The starting design is a nanobody that lays its CDR2 along the N-terminal strand of its target, a DUF4375 domain-containing protein from Lactobacillales. All structures and binding effects described here are computed predictions, not experimental measurements.

Target sequence: MEELTGYNLPDGDYWVKKVQQDENGTLIVLESKKFLVTILFGGFVYALLCSDESGLQKRNHQWLDKFAGVSLIDEAFFKLSNSEFIDFIKDQTFGFYEDFDFKHFVAWTEDNIIEVIAHYEPEIEIQEKKLK

Starting design: DVQLQASGGGSVQAGGSLRLSCVASQNILSFKYMGWYRQVPGSQRERVALIAKDLIVRAGSVEGRFTISRDNAKNSIYLQMNNLKPEDSAVYYCRAETDDIYWGQGTQVTVSS

A model of the two together, with the target as the first chain:
Amino acid sequence: MEELTGYNLPDGDYWVKKVQQDENGTLIVLESKKFLVTILFGGFVYALLCSDESGLQKRNHQWLDKFAGVSLIDEAFFKLSNSEFIDFIKDQTFGFYEDFDFKHFVAWTEDNIIEVIAHYEPEIEIQEKKLK
Amino acid sequence: DVQLQASGGGSVQAGGSLRLSCVASQNILSFKYMGWYRQVPGSQRERVALIAKDLIVRAGSVEGRFTISRDNAKNSIYLQMNNLKPEDSAVYYCRAETDDIYWGQGTQVTVSS
Repeated sequence: MEELTGYNLPDGDYWVKKVQQDENGTLIVLESKKFLVTILFGGFVYALLCSDESGLQKRNHQWLDKFAGVSLIDEAFFKLSNSEFIDFIKDQTFGFYEDFDFKHFVAWTEDNIIEVIAHYEPEIEIQEKKLK
Repeated sequence: DVQLQASGGGSVQAGGSLRLSCVASQNILSFKYMGWYRQVPGSQRERVALIAKDLIVRAGSVEGRFTISRDNAKNSIYLQMNNLKPEDSAVYYCRAETDDIYWGQGTQVTVSS
């Protein structure tokens, strides 16, 4: 049984406006016509992967089949409790983090896929843009 | 056609538990997925959880507190709601999908602080 956690972002065609890592943490900003979504990992992250969508075609095809029943592009931001990326990161530490509850966070947009491994929830802020 | 009957709502204090049930009028294995949505007045329905053959999807706001399950013999799905919070108060709707979308009538959940 596969499990996916969604964050019920407002409907929209999102793109990645910003990815930034600094002393305040790891920041992902998604933007649509109507909304700005700020995702902040304020603590330590075990991995950050920024990829063009076309660079992950095999994995993406496998995931579209595995998660048939949701539209990953419409989900836009979601979390997996287990994945090959979690396993890879844990393997790099010789089992030191074997019992840690790592989560695989994914921002999935048309052109870019941003991925974070962490063991805590990010802060998510959704702002509706004002009509002009 | 497909009929969905939701039940199990009610009033509880914060920290309490409730279990919602939804019975379908036909074999639930024929659905692409079933699930629970909730709505507060003046807002859109939001997905709480859904279950497909090999996939569960849930909202992050209910992770670790709500569990979706199904019983194929009873043509039913369930939502076990633990550690309820006032922000969980809503009308909960059962949904099923084939090529068409079917909704139950809803069951009220009210969580008092």

Residues are numbered sequentially along each chain, not by an antibody scheme. The binder's D54, I56, R58 and G60 form backbone hydrogen bonds with the target strand at E2, L4 and G6. Between them, L55 rests against target E2 and F67, and V57 against target L4 and V70. Salt bridges join binder R47, R58 and E63 to target E75, E3 and K79, respectively. Each mutant is made from the running best and compared with it, beginning with this design.

## Mutant 1: D54N/R58I

Problem: Binder D54 pairs with the backbone of target E2, while R58 forms a salt bridge with target E3 and backbone bonds with L4 and G6. What does D54N/R58I do?

Solution: It gives a better predicted binder, which becomes the running best. The backbone bonds persist, and I58 lies against target E3 and T5. Binder I56 gains contact with target E3, and binder E63 touches and hydrogen-bonds to T5. Closer packing and less negative charge near an acidic strand may both help, but this mutant cannot separate the swaps.

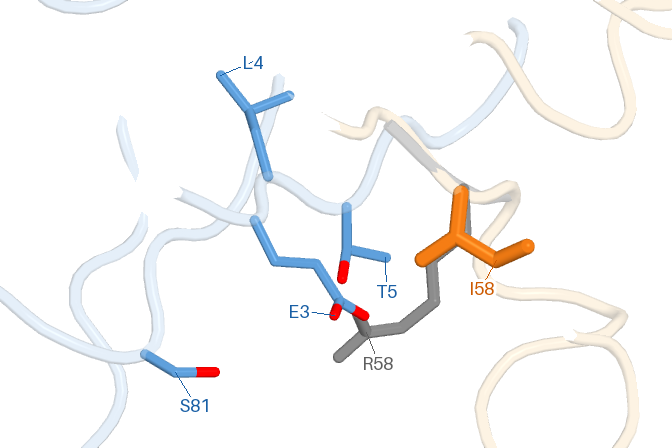
R58I beside target E3, L4, T5 and S81, with the old side chain gray, the new one orange and target residues blue. Throughout, dashed lines are the polar contacts of just the one model drawn; the description keeps to bonds found in a majority of the models.

## Mutant 2: K53P

Problem: Binder K53 only grazes target M1. How does K53P fare?

Solution: The swap is predicted to stabilize the complex and is carried forward. P53 has equally little contact with M1, so contacts do not explain the gain. Proline restricts the backbone and may hold CDR2 in a shape suited to binding.

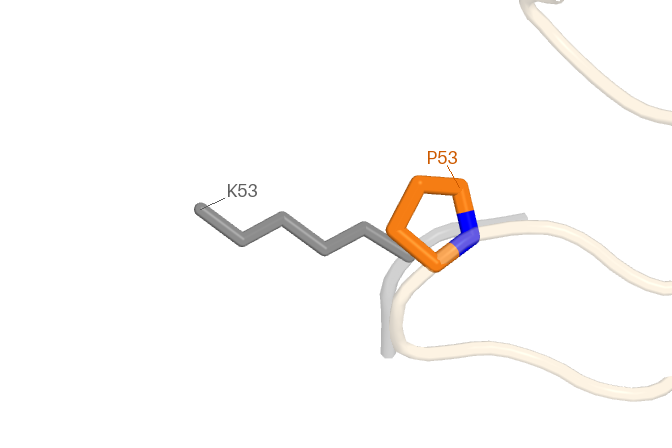
The K53P swap in the binder's CDR2.

## Mutant 3: L55R

Problem: Binder L55 sits against target E2, F67 and V70. What follows from L55R?

Solution: This mutant is a far poorer predicted binder, so L55 stays. R55 forms a salt bridge with target E2, touches L4, K66 and F67, and hydrogen-bonds to the K66 backbone. However, it leaves V70 and brings its charge near that of K66. The new polar bonds probably cannot repay the cost of putting a charged group in a largely hydrophobic site.

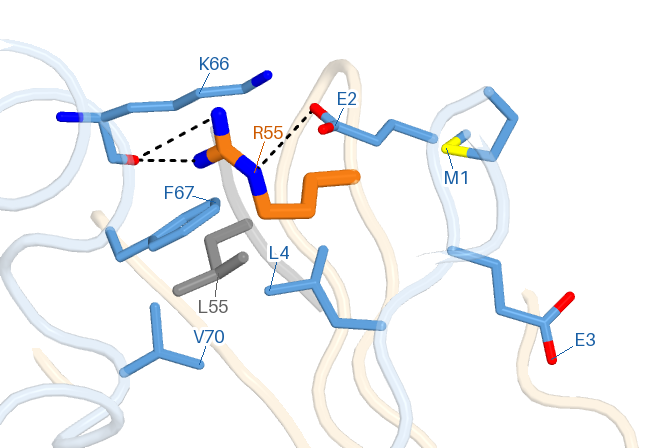
L55R among target residues including E2, L4, K66, F67 and V70.

## Mutant 4: N54D

Problem: Binder N54 shares a backbone hydrogen bond with target E2. What happens when N54D restores the starting residue?

Solution: The reversal is predicted to destabilize the complex greatly, and N54 is kept. The backbone bond survives, but binder I56 loses contact with target E3. A neutral amide probably suits this acidic stretch better than a carboxylate does. This suggests that D54N contributes to the first mutant's gain, while the effect of R58I alone remains unknown.

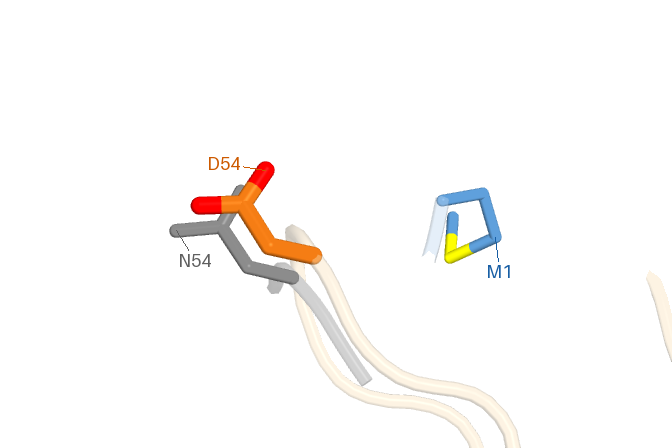
N54D near target M1.

## Mutant 5: Y33G/V57T

Problem: Binder Y33, in CDR1, brushes target G69, and binder V57 leans on target L4. What is the effect of Y33G/V57T?

Solution: The result is a much poorer predicted binder, and neither swap is kept. The complex cannot be modelled with confidence, so there are no new contacts to interpret. Glycine may loosen the binder's fold, or threonine's hydroxyl may be ill-suited beside leucine, but neither swap can be singled out.

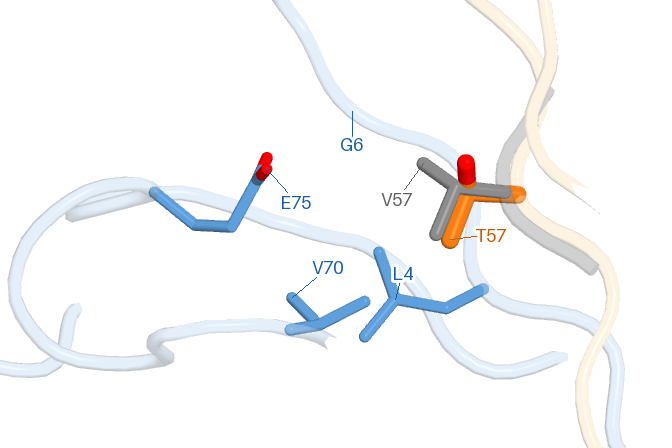
V57T with target L4, G6, V70 and E75.

## Mutant 6: N54V

Problem: Binder N54 meets target E2 backbone to backbone. How does N54V, which introduces a branched, nonpolar side chain, compare?

Solution: Valine is predicted to destabilize the complex severely, leaving the running best unchanged. The bond to E2 remains, and the contacts offer no explanation. Asparagine may be favored for its neutral polarity, or because it adopts turn conformations that valine resists.

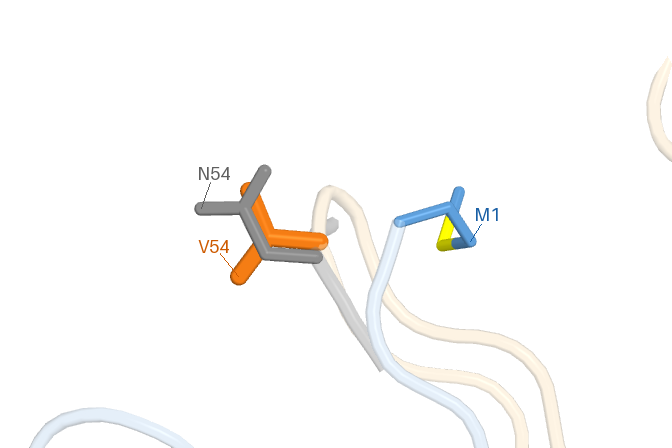
N54V alongside target M1.

## Mutant 7: P53W

Problem: Binder P53 makes only glancing contact with target M1. What does the large aromatic side chain of P53W do?

Solution: It makes a far poorer predicted binder, so proline remains. Despite its size, W53 hardly reaches M1 either. Since proline outperforms both lysine and tryptophan, this position probably matters more for loop shape than for direct contact.

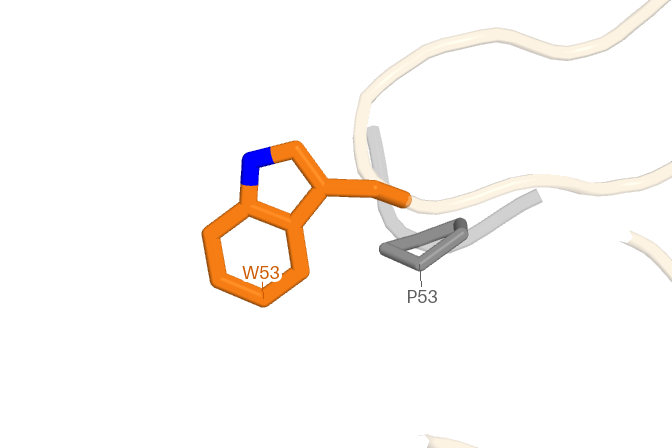
The P53W swap in the binder's CDR2.

## Mutant 8: A52L

Problem: Binder A52 lies at the edge of contact with target M1 and A68. What comes of A52L?

Solution: The mutant is a better predicted binder and takes over as the running best. L52 settles against target G69, and binder L55 gains contact with target E3, although binder E63 loses its hydrogen bond to target T5. Leucine likely covers a part of the target loop that alanine is too short to reach.

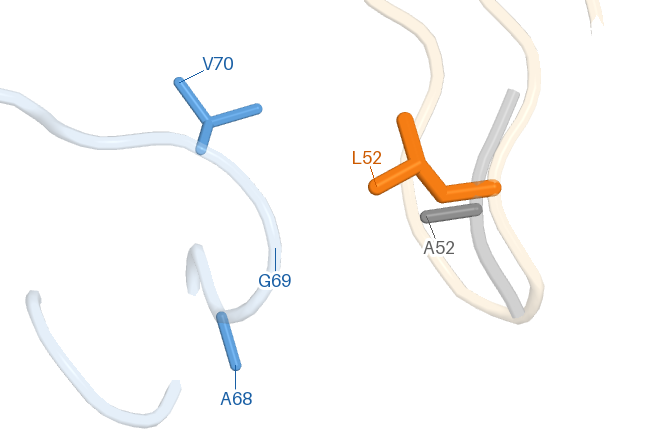
A52L with target A68, G69 and V70.

## Mutant 9: I56V

Problem: Binder I56 contacts target M1 and E3 and pairs with the backbone at E2 and L4. Does trimming a methyl group with I56V matter?

Solution: Predicted binding is essentially unchanged, and the running best keeps I56. V56 retains the backbone bonds and the M1 contact but lets go of E3. That contact seems dispensable as long as a branched aliphatic side chain still meets M1.

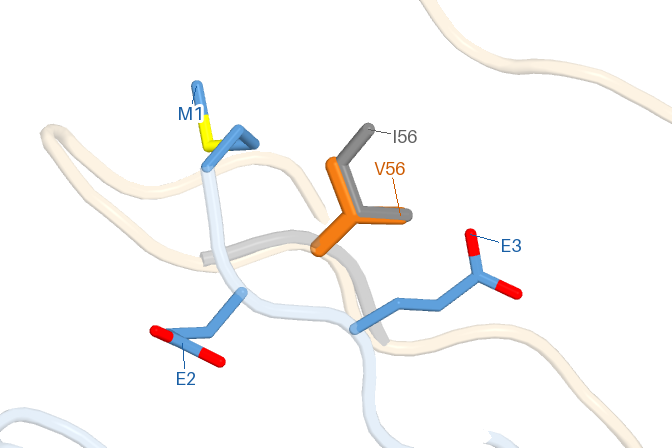
I56V beside target M1, E2 and E3.

## Mutant 10: Y33S

Problem: In the running best, binder Y33 has no consistent contact with the target. What does Y33S change?

Solution: Serine is predicted to stabilize the complex and joins the running best. S33 also makes no lasting contact, so the cause is not evident at the interface. One possibility is that removing the bulky ring gives the neighboring CDR2 more room to settle.

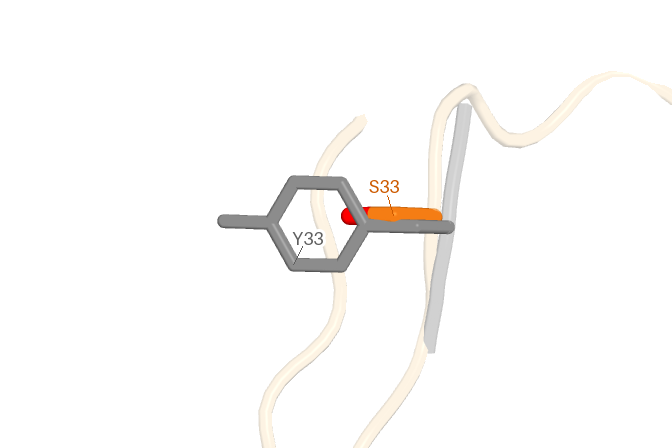
The Y33S swap in the binder's CDR1.

## Mutant 11: N54L

Problem: Binder N54 still holds its backbone bond to target E2. Leucine is close to asparagine in shape but nonpolar, so how does N54L fare?

Solution: A much poorer predicted binder results, and the swap is dropped. L54 keeps the backbone bond, while binder I56 parts from target E3. With aspartate, valine and leucine all falling well short, the position appears to need a side chain that is both polar and uncharged.

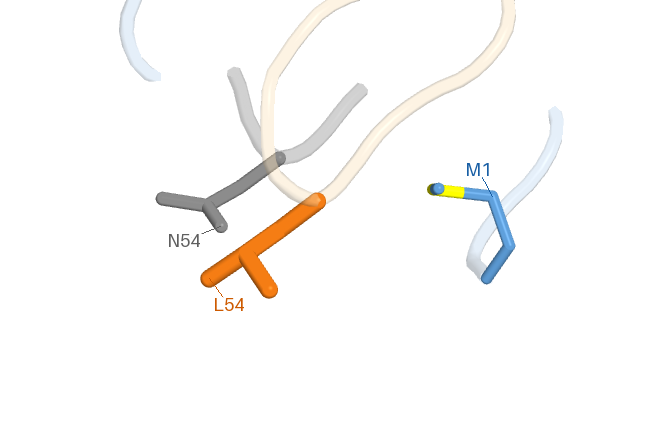
N54L next to target M1.

## Mutant 12: L55A

Problem: Binder L55 now nestles among target E2, E3, F67 and V70. What is the effect of shortening it with L55A?

Solution: The swap is predicted to destabilize the complex strongly, so leucine is retained. A55 touches only F67. Binder L52 also comes to touch target F67, but binder N54 loses its backbone bond to target E2. Taken with L55R, this suggests that nonpolar bulk here fills the site and helps keep the strands paired.

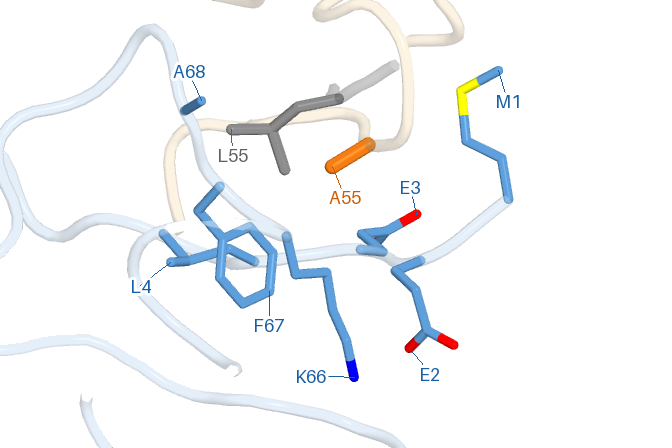
L55A among target residues including E2, E3, L4 and F67.

## Mutant 13: I56Y

Problem: The side chain of binder I56 lies across target M1 and E3, and its backbone bonds to E2 and L4. What does I56Y do?

Solution: It yields a poorer predicted binder and is set aside. Y56 preserves all of those contacts and adds a hydrogen bond to E3, so contacts alone do not account for the loss. Compact, beta-branched isoleucine and valine may simply fit this strand better than an aromatic ring does.

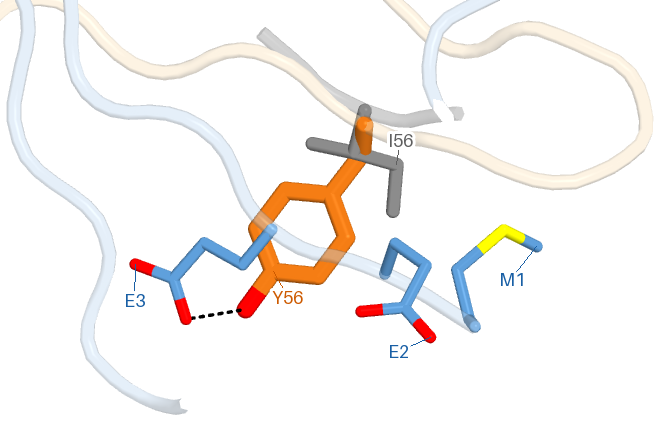
I56Y with target M1, E2 and E3.

## Mutant 14: V57Q

Problem: Binder V57 now touches target L4 and V70 only lightly. How does the longer, polar side chain of V57Q compare?

Solution: Glutamine is predicted to destabilize the complex greatly, and V57 stays. Q57 presses more closely on L4 and V70 and hydrogen-bonds to target E75. Partly burying an amide among hydrophobic residues may cost more than these contacts return. The Y33G/V57T result fits that reading, though it cannot confirm it.

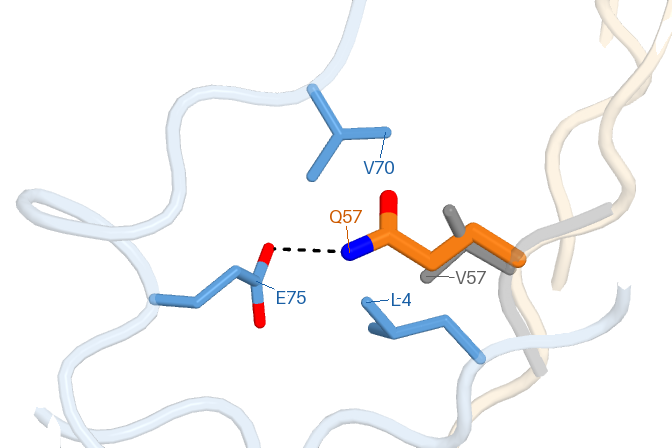
V57Q near target L4, V70 and E75.

## Mutant 15: I56A

Problem: Binder I56 combines contact with target M1 and E3 and backbone pairing with E2 and L4. What happens with I56A?

Solution: This mutant is a poorer predicted binder, and the running best stands. A56 keeps the backbone bonds but no longer covers M1 or E3, while binder I51 picks up contact with target M1. Alanine probably offers too little surface and too weak a strand preference to replace isoleucine or valine.

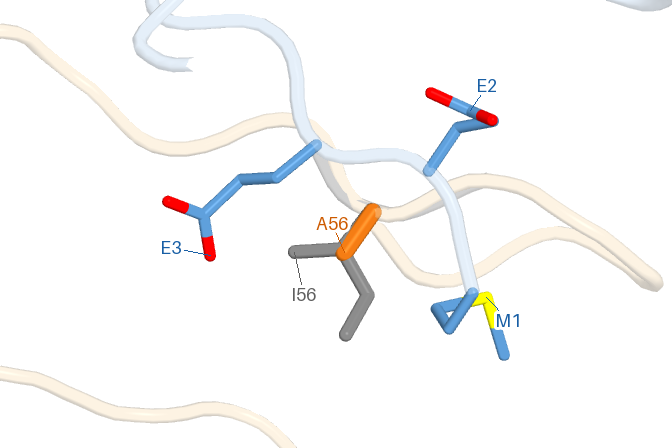
I56A alongside target M1, E2 and E3.

## What the target wants

The overall best design carries Y33S/A52L/K53P/D54N/R58I. It is a far better predicted binder than the starting design, and its interface is modelled with confidence.

Final design: DVQLQASGGGSVQAGGSLRLSCVASQNILSFKSMGWYRQVPGSQRERVALILPNLIVIAGSVEGRFTISRDNAKNSIYLQMNNLKPEDSAVYYCRAETDDIYWGQGTQVTVSS

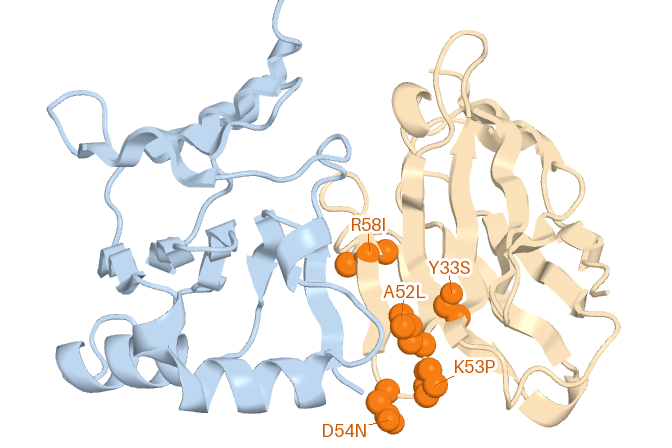
The final complex, with the target pale blue, the binder pale orange and the side chains that differ from the start shown as orange spheres.

The predictions favor a binder that pairs with the target's N-terminal strand, using backbone bonds from binder positions 54, 56, 58 and 60 to target E2, L4 and G6. Aliphatic side chains surround that pairing. Leucine at 55 spans target E2, E3, F67 and V70, leucine at 52 covers G69 and V70, and isoleucine or valine at 56 meets M1. Isoleucine at 58 lies on target E3 and T5, though its own contribution is not isolated. The salt bridges from binder R47 to target E75 and from binder E63 to target K79 persist but are untested.

Binder side chains with little direct contact matter too: the predictions favor asparagine at 54, proline at 53, valine at 57 and serine over tyrosine at 33. They disfavor acidic or hydrophobic replacements at 54, arginine or alanine at 55, tyrosine or alanine at 56, tryptophan at 53 and glutamine at 57. At 55, 56 and 57, a well-fitted nonpolar side chain is predicted to serve better than the larger ones that add a hydrogen bond or salt bridge.